Tuning a nanobody against a firefly S1 motif protein

The target is an S1 motif domain-containing protein from Photinus pyralis.

Target sequence: MDFNRILNKINAAGIGKERKLLKVHEMEVGKVYEIEKFKSIFNAYGRGIVCELTDHVAFFLPQRMAREINDETITQFNKLKMGVVLKQDIIDEGLPQIQLVPIETND

Starting nanobody, numbered sequentially along the chain: DVQLVESGGGLVQAGGSLGLSCAASGTLLKYNLMGWYRQAPGKQREMVATSGSGGRITYADSAKGRFTISRDNAKNTVYLQMNSLKPEDTAVYYCNYFQFDPSILAGNYWGQGTQVTVSS

Backbone model:
Amino acid sequence: MDFNRILNKINAAGIGKERKLLKVHEMEVGKVYEIEKFKSIFNAYGRGIVCELTDHVAFFLPQRMAREINDETITQFNKLKMGVVLKQDIIDEGLPQIQLVPIETND
Amino acid sequence: DVQLVESGGGLVQAGGSLGLSCAASGTLLKYNLMGWYRQAPGKQREMVATSGSGGRITYADSAKGRFTISRDNAKNTVYLQMNSLKPEDTAVYYCNYFQFDPSILAGNYWGQGTQVTVSS
Repeated sequence: MDFNRILNKINAAGIGKERKLLKVHEMEVGKVYEIEKFKSIFNAYGRGIVCELTDHVAFFLPQRMAREINDETITQFNKLKMGVVLKQDIIDEGLPQIQLVPIETND
Repeated sequence: DVQLVESGGGLVQAGGSLGLSCAASGTLLKYNLMGWYRQAPGKQREMVATSGSGGRITYADSAKGRFTISRDNAKNTVYLQMNSLKPEDTAVYYCNYFQFDPSILAGNYWGQGTQVTVSS
């Protein structure tokens, strides 16, 4: 099953209606994308984590990251102002380096 | 490894006030969320107020206008000022400390709880 079919399945499960999906290759290296909400979802490939970004965009965490972040941690992340950033396009045989980072706010 | 020291609970008459404090110590990370939760007999634990290291504050509807959360970052201490207390506020109050590092080191810690009893 290709990546686009997996994303369409996740959208059919009701994540962020009308949200455009941001793919890793579309990310600007070093740019912090603000996350409005983290959601865990379940699909045919198991548990995943969706980051609902600003401007009606969604980003799916790599499965290797999702396995390390339980629902309790998601609850706490949702009480913070968080962002996702691409640190390097490719490391160690083609895997991108994605990080979750805090964002300071000037409320 | 993080330790939490809670204080300030007790018995108070309805309409009265109490201040709670919780000091975190140990291996502390810059990015954290400190908060107060409570659990009354026969009820689920519920959030009362949280304060993030980045300045974001959240209150439960039941606390708005009566309770004030504040923090002293230099002392790694969070405070909850509770005014206009009602018998419905009777509960065990728990300090919660969540911290993380962008390198995916995260920890979630709970205090032992302090009893707040509001007599009618």

All structures and binding effects here come from computation rather than measurement.

Swapping the binder's asparagine 32 to glutamine and glycine 52 to leucine yields a far looser predicted binder. The original residues, in CDR1 and CDR2, only graze target Leu80. The variant cannot be placed reliably, so crowding by the larger side chains is only a guess.

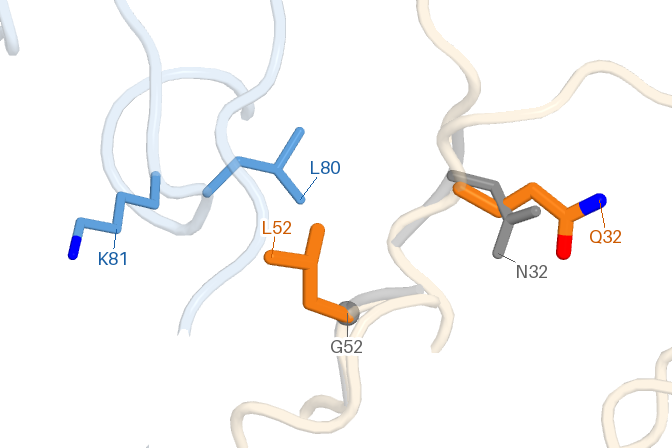
Asparagine 32 to glutamine and glycine 52 to leucine near target Leu80 and Lys81, overlaid on the earlier pose, with old side chains gray, new ones orange and target residues blue. Here and below, any dashes link polar atoms that lie close in one sampled model; a bond that most other predictions lack is treated as absent in the text.

With phenylalanine 100 to leucine engineered into CDR3, the target is predicted to find the binder a much looser partner. The ring lies against target Phe77, Leu80, Met82 and Pro102, and no dependable pose survives its loss. Leucine is also hydrophobic, so this patch probably needs the ring's size and flat shape.

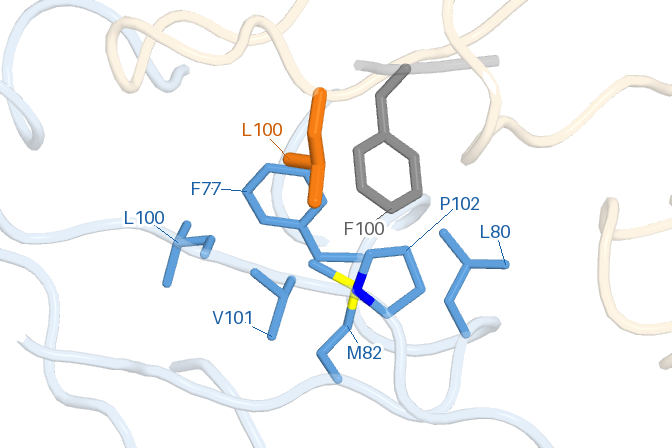
Phenylalanine 100 to leucine, with target Phe77, Leu80, Met82 and Pro102.

Glycine 54 to arginine in CDR2 renders the binder less potent in the prediction. The glycine just brushes target Thr105, and the variant's placement is uncertain. A long side chain may be hard to accommodate here, even a positive one near acidic target residues.

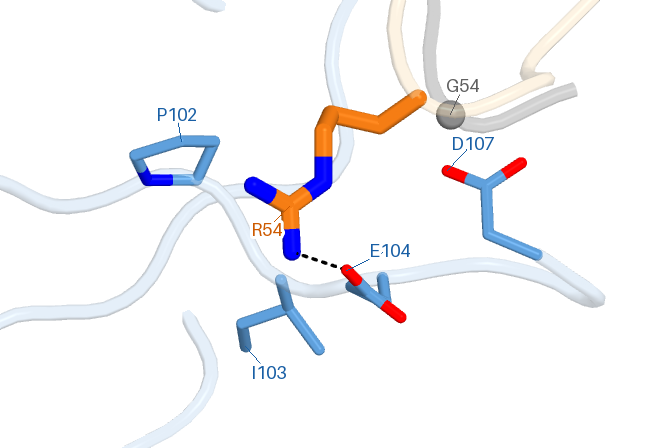
Glycine 54 to arginine, with target Pro102, Ile103, Glu104 and Asp107.

Tyrosine 31 to isoleucine with arginine 56 to histidine is predicted to be indistinguishable from the current lead, which remains the starting design. In CDR1, Ile31 keeps the tyrosine's contact with target Pro102. In CDR2, His56 rests on target Lys81, where arginine skimmed Asn78, Lys79 and Leu80. Binder Phe100 trades target Pro102 for Leu100, and the binder's own Pro102 leaves target Val101. These shifts may cancel out.

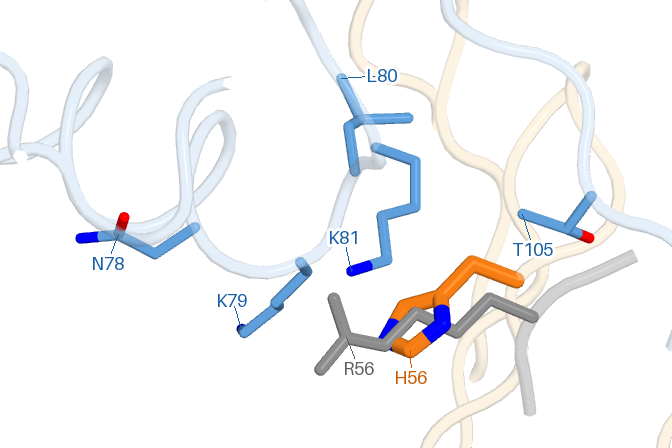
Arginine 56 to histidine, with target Asn78, Lys79, Leu80 and Lys81.

The variant with phenylalanine 98 to aspartate and asparagine 108 to histidine performs far worse than the current lead in the model. Both original CDR3 residues grip a target helix: Phe98 lies on Thr73, Gln76 and Phe77, while Asn108 hydrogen-bonds to Glu72 and Gln76. No clear pose emerges. Burying a charge in place of a ring is usually costly, though either swap could be responsible.

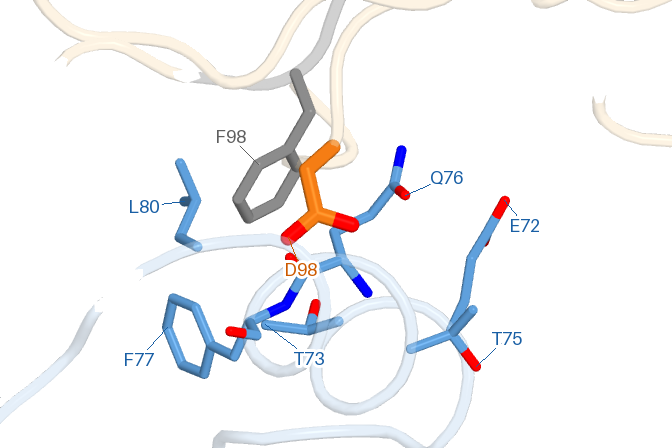
Phenylalanine 98 to aspartate, overlaid on the earlier pose, with target Glu72, Thr73, Gln76 and Phe77.

Tyrosine 31 to phenylalanine and leucine 33 to isoleucine, both in CDR1, give a looser predicted binder. Tyr31 meets target Pro102, and Leu33 nestles against target Gln76, Lys79 and Leu80. Isoleucine branches nearer the backbone and may fit less well, but the variant's position is too uncertain to tell.

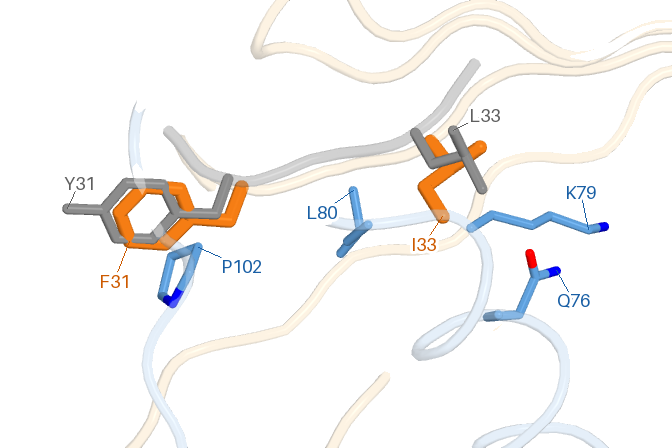
Leucine 33 to isoleucine and tyrosine 31 to phenylalanine, with target Gln76, Lys79, Leu80 and Pro102.

If phenylalanine 98 to valine is introduced alone, the target is expected to find a far looser partner. Valine adds no charge, yet the model again fails to settle on a pose. This suggests that covering target Thr73, Gln76 and Phe77 takes a broad hydrophobic side chain.

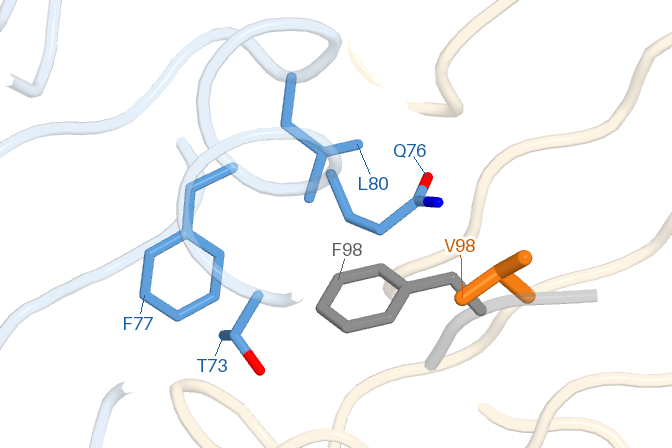
Phenylalanine 98 to valine, with target Thr73, Gln76, Phe77 and Leu80.

Lysine 30 to asparagine in CDR1 leaves predicted potency about the same. Neither residue touches the target consistently, so the lost charge seems unimportant. Binder Pro102 slips off target Val101 at no evident cost. The swap is not kept.

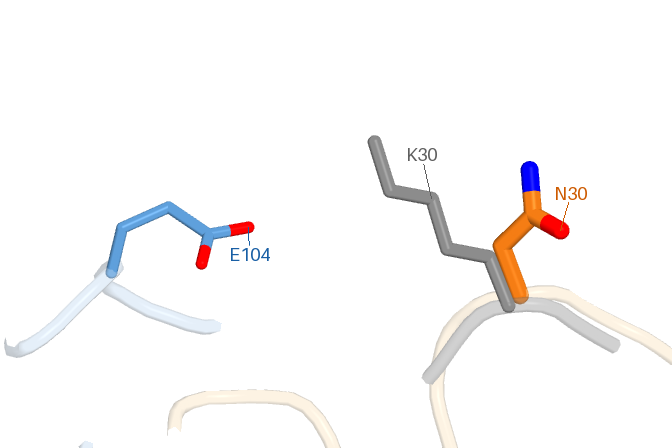
Lysine 30 to asparagine, with target Glu104.

Leucine 33 to isoleucine with asparagine 108 to threonine is predicted to be far looser than the current lead. Both original residues engage target Gln76, and the variant has no trustworthy pose. The shorter threonine may miss Asn108's hydrogen bonds to target Glu72 and Gln76, but its effect cannot be separated from the isoleucine's.

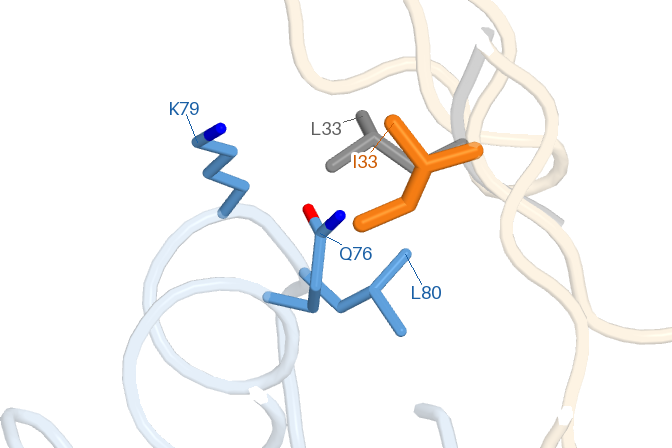
Leucine 33 to isoleucine, with target Gln76, Lys79 and Leu80.

The variant with tyrosine 31 to tryptophan and isoleucine 104 to leucine performs far better in the model and becomes the current lead. Trp31 extends the tyrosine's contact with target Pro102 to Val101, which binder Pro102 releases. In CDR3, Leu104 settles against target Met65, Glu68 and Ile69, where isoleucine had no lasting contact. Binder Arg56 also meets target Lys81. Both swaps plausibly bury more nonpolar surface, so neither takes sole credit.

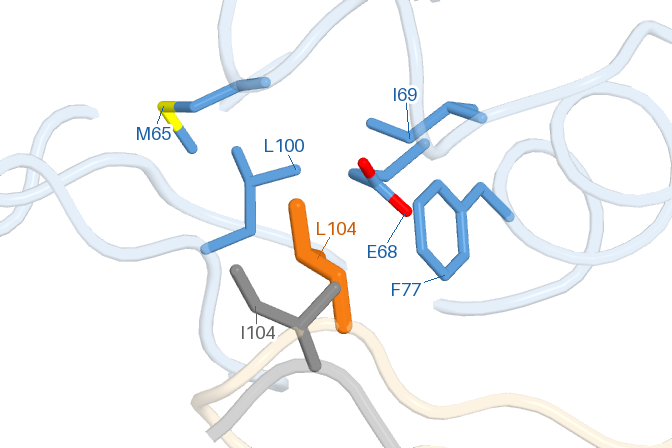
Isoleucine 104 to leucine, with target Met65, Glu68 and Ile69.

Leucine 33 to asparagine, applied to this lead, yields a far looser predicted binder. Asn33 still touches target Leu80 and now hydrogen-bonds to Gln76, but it gives up the leucine's packing on Gln76 and Lys79. Binder Asn108 also loses its bond to target Gln76. A new hydrogen bond apparently cannot repay the loss of a snug hydrophobic fit.

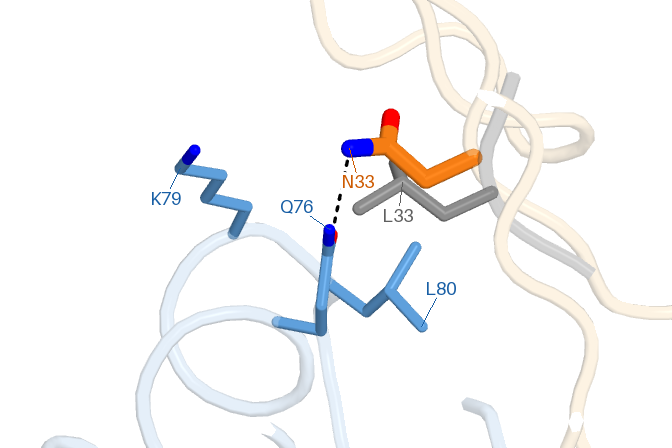
Leucine 33 to asparagine, with target Gln76, Lys79 and Leu80.

With threonine 58 to asparagine in CDR2, the target is predicted to find a tighter partner, and the swap joins the current lead. Threonine only grazes target Lys79, whereas the longer asparagine hydrogen-bonds to its backbone. That bond is the likely gain, since no packing is sacrificed for it.

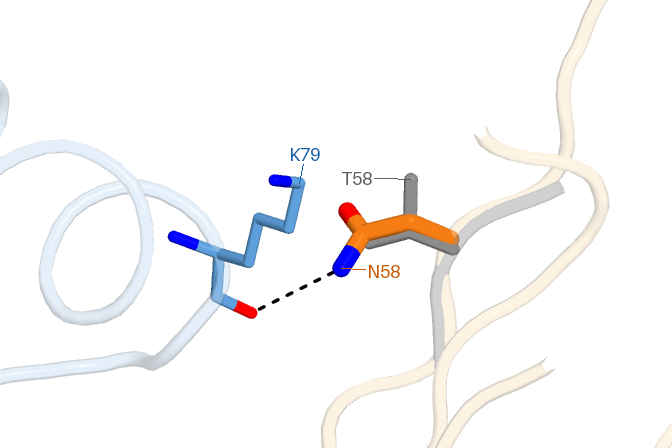
Threonine 58 to asparagine, with target Lys79.

Asparagine 96 to threonine and proline 102 to arginine, both in CDR3, render the binder far less potent by prediction. In the lead, Asn96 hydrogen-bonds to target Gln76 and binder Pro102 rests on target Gln99. The variant cannot be positioned with confidence. Losing the bond or the proline's rigidity could each explain the drop.

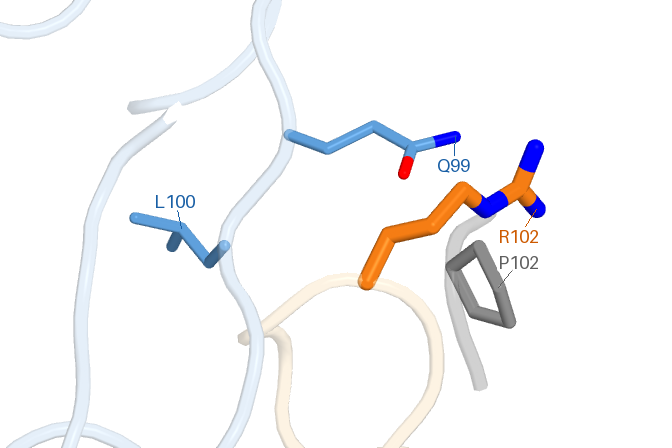
Proline 102 to arginine, overlaid on the earlier pose, with target Gln99 and Leu100.

Serine 53 to arginine with leucine 104 to alanine is expected to be much looser than the current lead. In CDR2, position 53 merely shifts from brushing target Leu80 to brushing Glu104. Ala104 loses the leucine's hold on target Met65, Glu68 and Ile69, a likely but unisolated cause. Binder Phe98 picks up target Leu80, while Trp31 leaves target Val101 and Gly54 loses a backbone hydrogen bond to target Thr105.

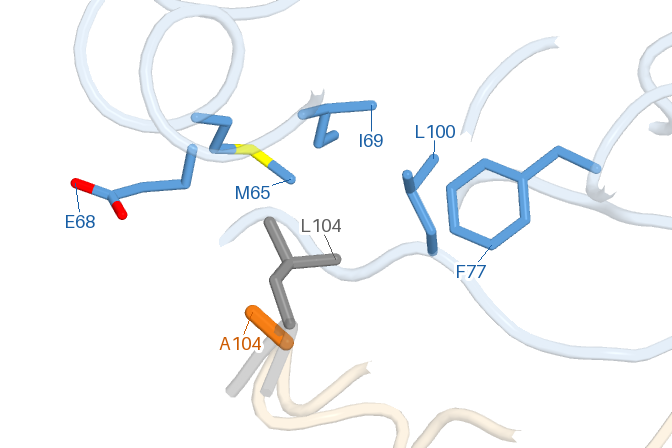
Leucine 104 to alanine, with target Met65, Glu68 and Ile69.

The CDR2 variant with threonine 50 to valine and glycine 54 to phenylalanine performs far worse in the model. Val50 presses on target Lys79, which threonine only skimmed, and framework Met47 joins it. Phe54 keeps the glycine's backbone bond to target Thr105, adds further hydrogen bonding there, and lies against target Pro102 and Glu104. These added contacts do not explain the loss.

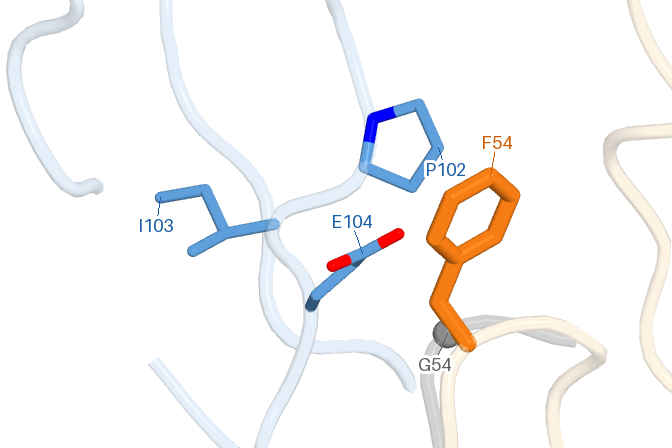
Glycine 54 to phenylalanine, with target Pro102, Ile103 and Glu104.

Tryptophan 31 to phenylalanine with asparagine 58 to threonine yields a far looser predicted binder. The smaller ring keeps target Pro102 but loses Val101, and Thr58 gives up the bond to target Lys79's backbone. Reversing the earlier gain at position 58 presumably explains part of the drop, and its size hints that the tryptophan matters too.

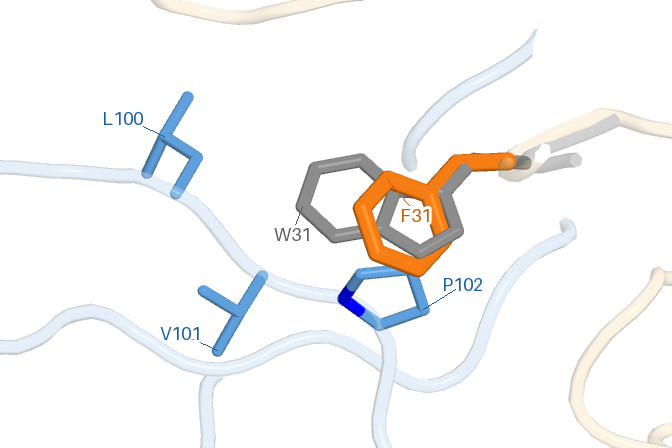
Tryptophan 31 to phenylalanine, with target Leu100, Val101 and Pro102.

If glycine 54 to serine and alanine 106 to threonine are built in, the target is predicted to find a tighter partner, and both enter the current lead. Ser54 preserves the backbone bond to target Thr105 and adds contact with target Pro102 and Glu104. In CDR3, Thr106 grazes target Thr73, where alanine made no steady contact. A small side chain may suit position 54 better than arginine or phenylalanine, though the threonine could share the credit.

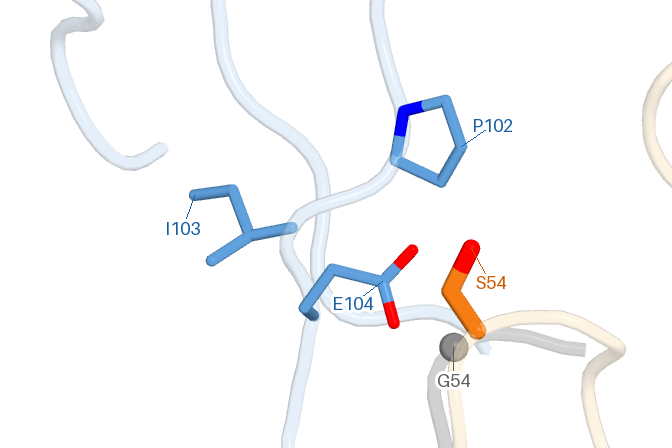
Glycine 54 to serine, with target Pro102, Ile103 and Glu104.

Leucine 33 to arginine with glycine 55 to asparagine renders the binder far less potent in the prediction, and no reliable pose remains. Arginine puts a positive charge where leucine fits against target Gln76, Leu80 and the positive Lys79, which is probably unfavorable. Gly55, in CDR2, lightly touches target Thr105 and Asp107, and losing its flexibility may also hurt.

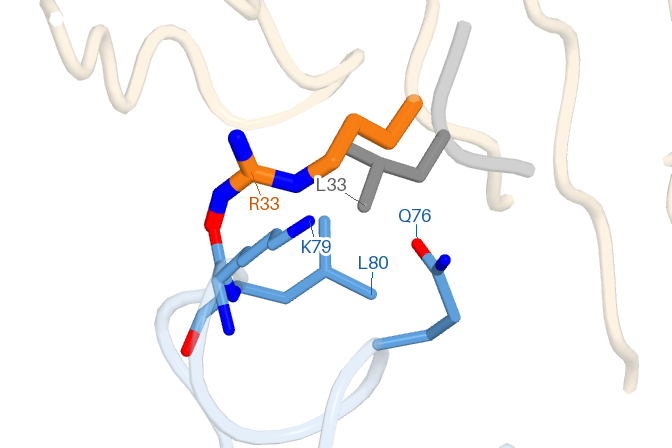
Leucine 33 to arginine, with target Gln76, Lys79 and Leu80.

The best design carries Trp31, Ser54, Asn58, Leu104 and Thr106. It is predicted to bind far better than the start, with a confidently modelled interface.

Its sequence: DVQLVESGGGLVQAGGSLGLSCAASGTLLKWNLMGWYRQAPGKQREMVATSGSSGRINYADSAKGRFTISRDNAKNTVYLQMNSLKPEDTAVYYCNYFQFDPSLLTGNYWGQGTQVTVSS

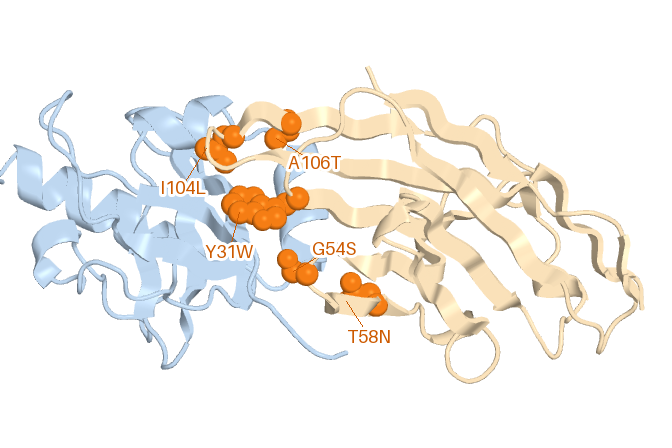
The final complex, with the target pale blue, the binder pale orange and side chains that differ from the start as orange spheres.

The predictions favor a hydrophobic core. Binder Phe98 covers target Thr73, Gln76 and Phe77, binder Phe100 covers target Phe77, Leu80, Met82 and Pro102, and binder Leu33 fits against target Gln76, Lys79 and Leu80. They also favor extending that core with Trp31 over target Val101 and Pro102, together with Leu104 against target Met65, Glu68 and Ile69.

Around the core, they favor well-placed polar groups: binder Asn58 to the backbone of target Lys79, and a small residue at 54 that keeps the backbone bond to target Thr105. Binder Asn96 and Asn108 anchor the helix at target Gln76, with Asn108 also reaching Glu72, although neither is tested alone. In the best design, binder Arg56 forms a salt bridge with target Asp107, and the backbone of binder Ile57 hydrogen-bonds to the same residue.

The predictions argue against shrinking the rings at 98 and 100, replacing Leu33, putting bulk at 54, or trading hydrophobic packing for a hydrogen bond.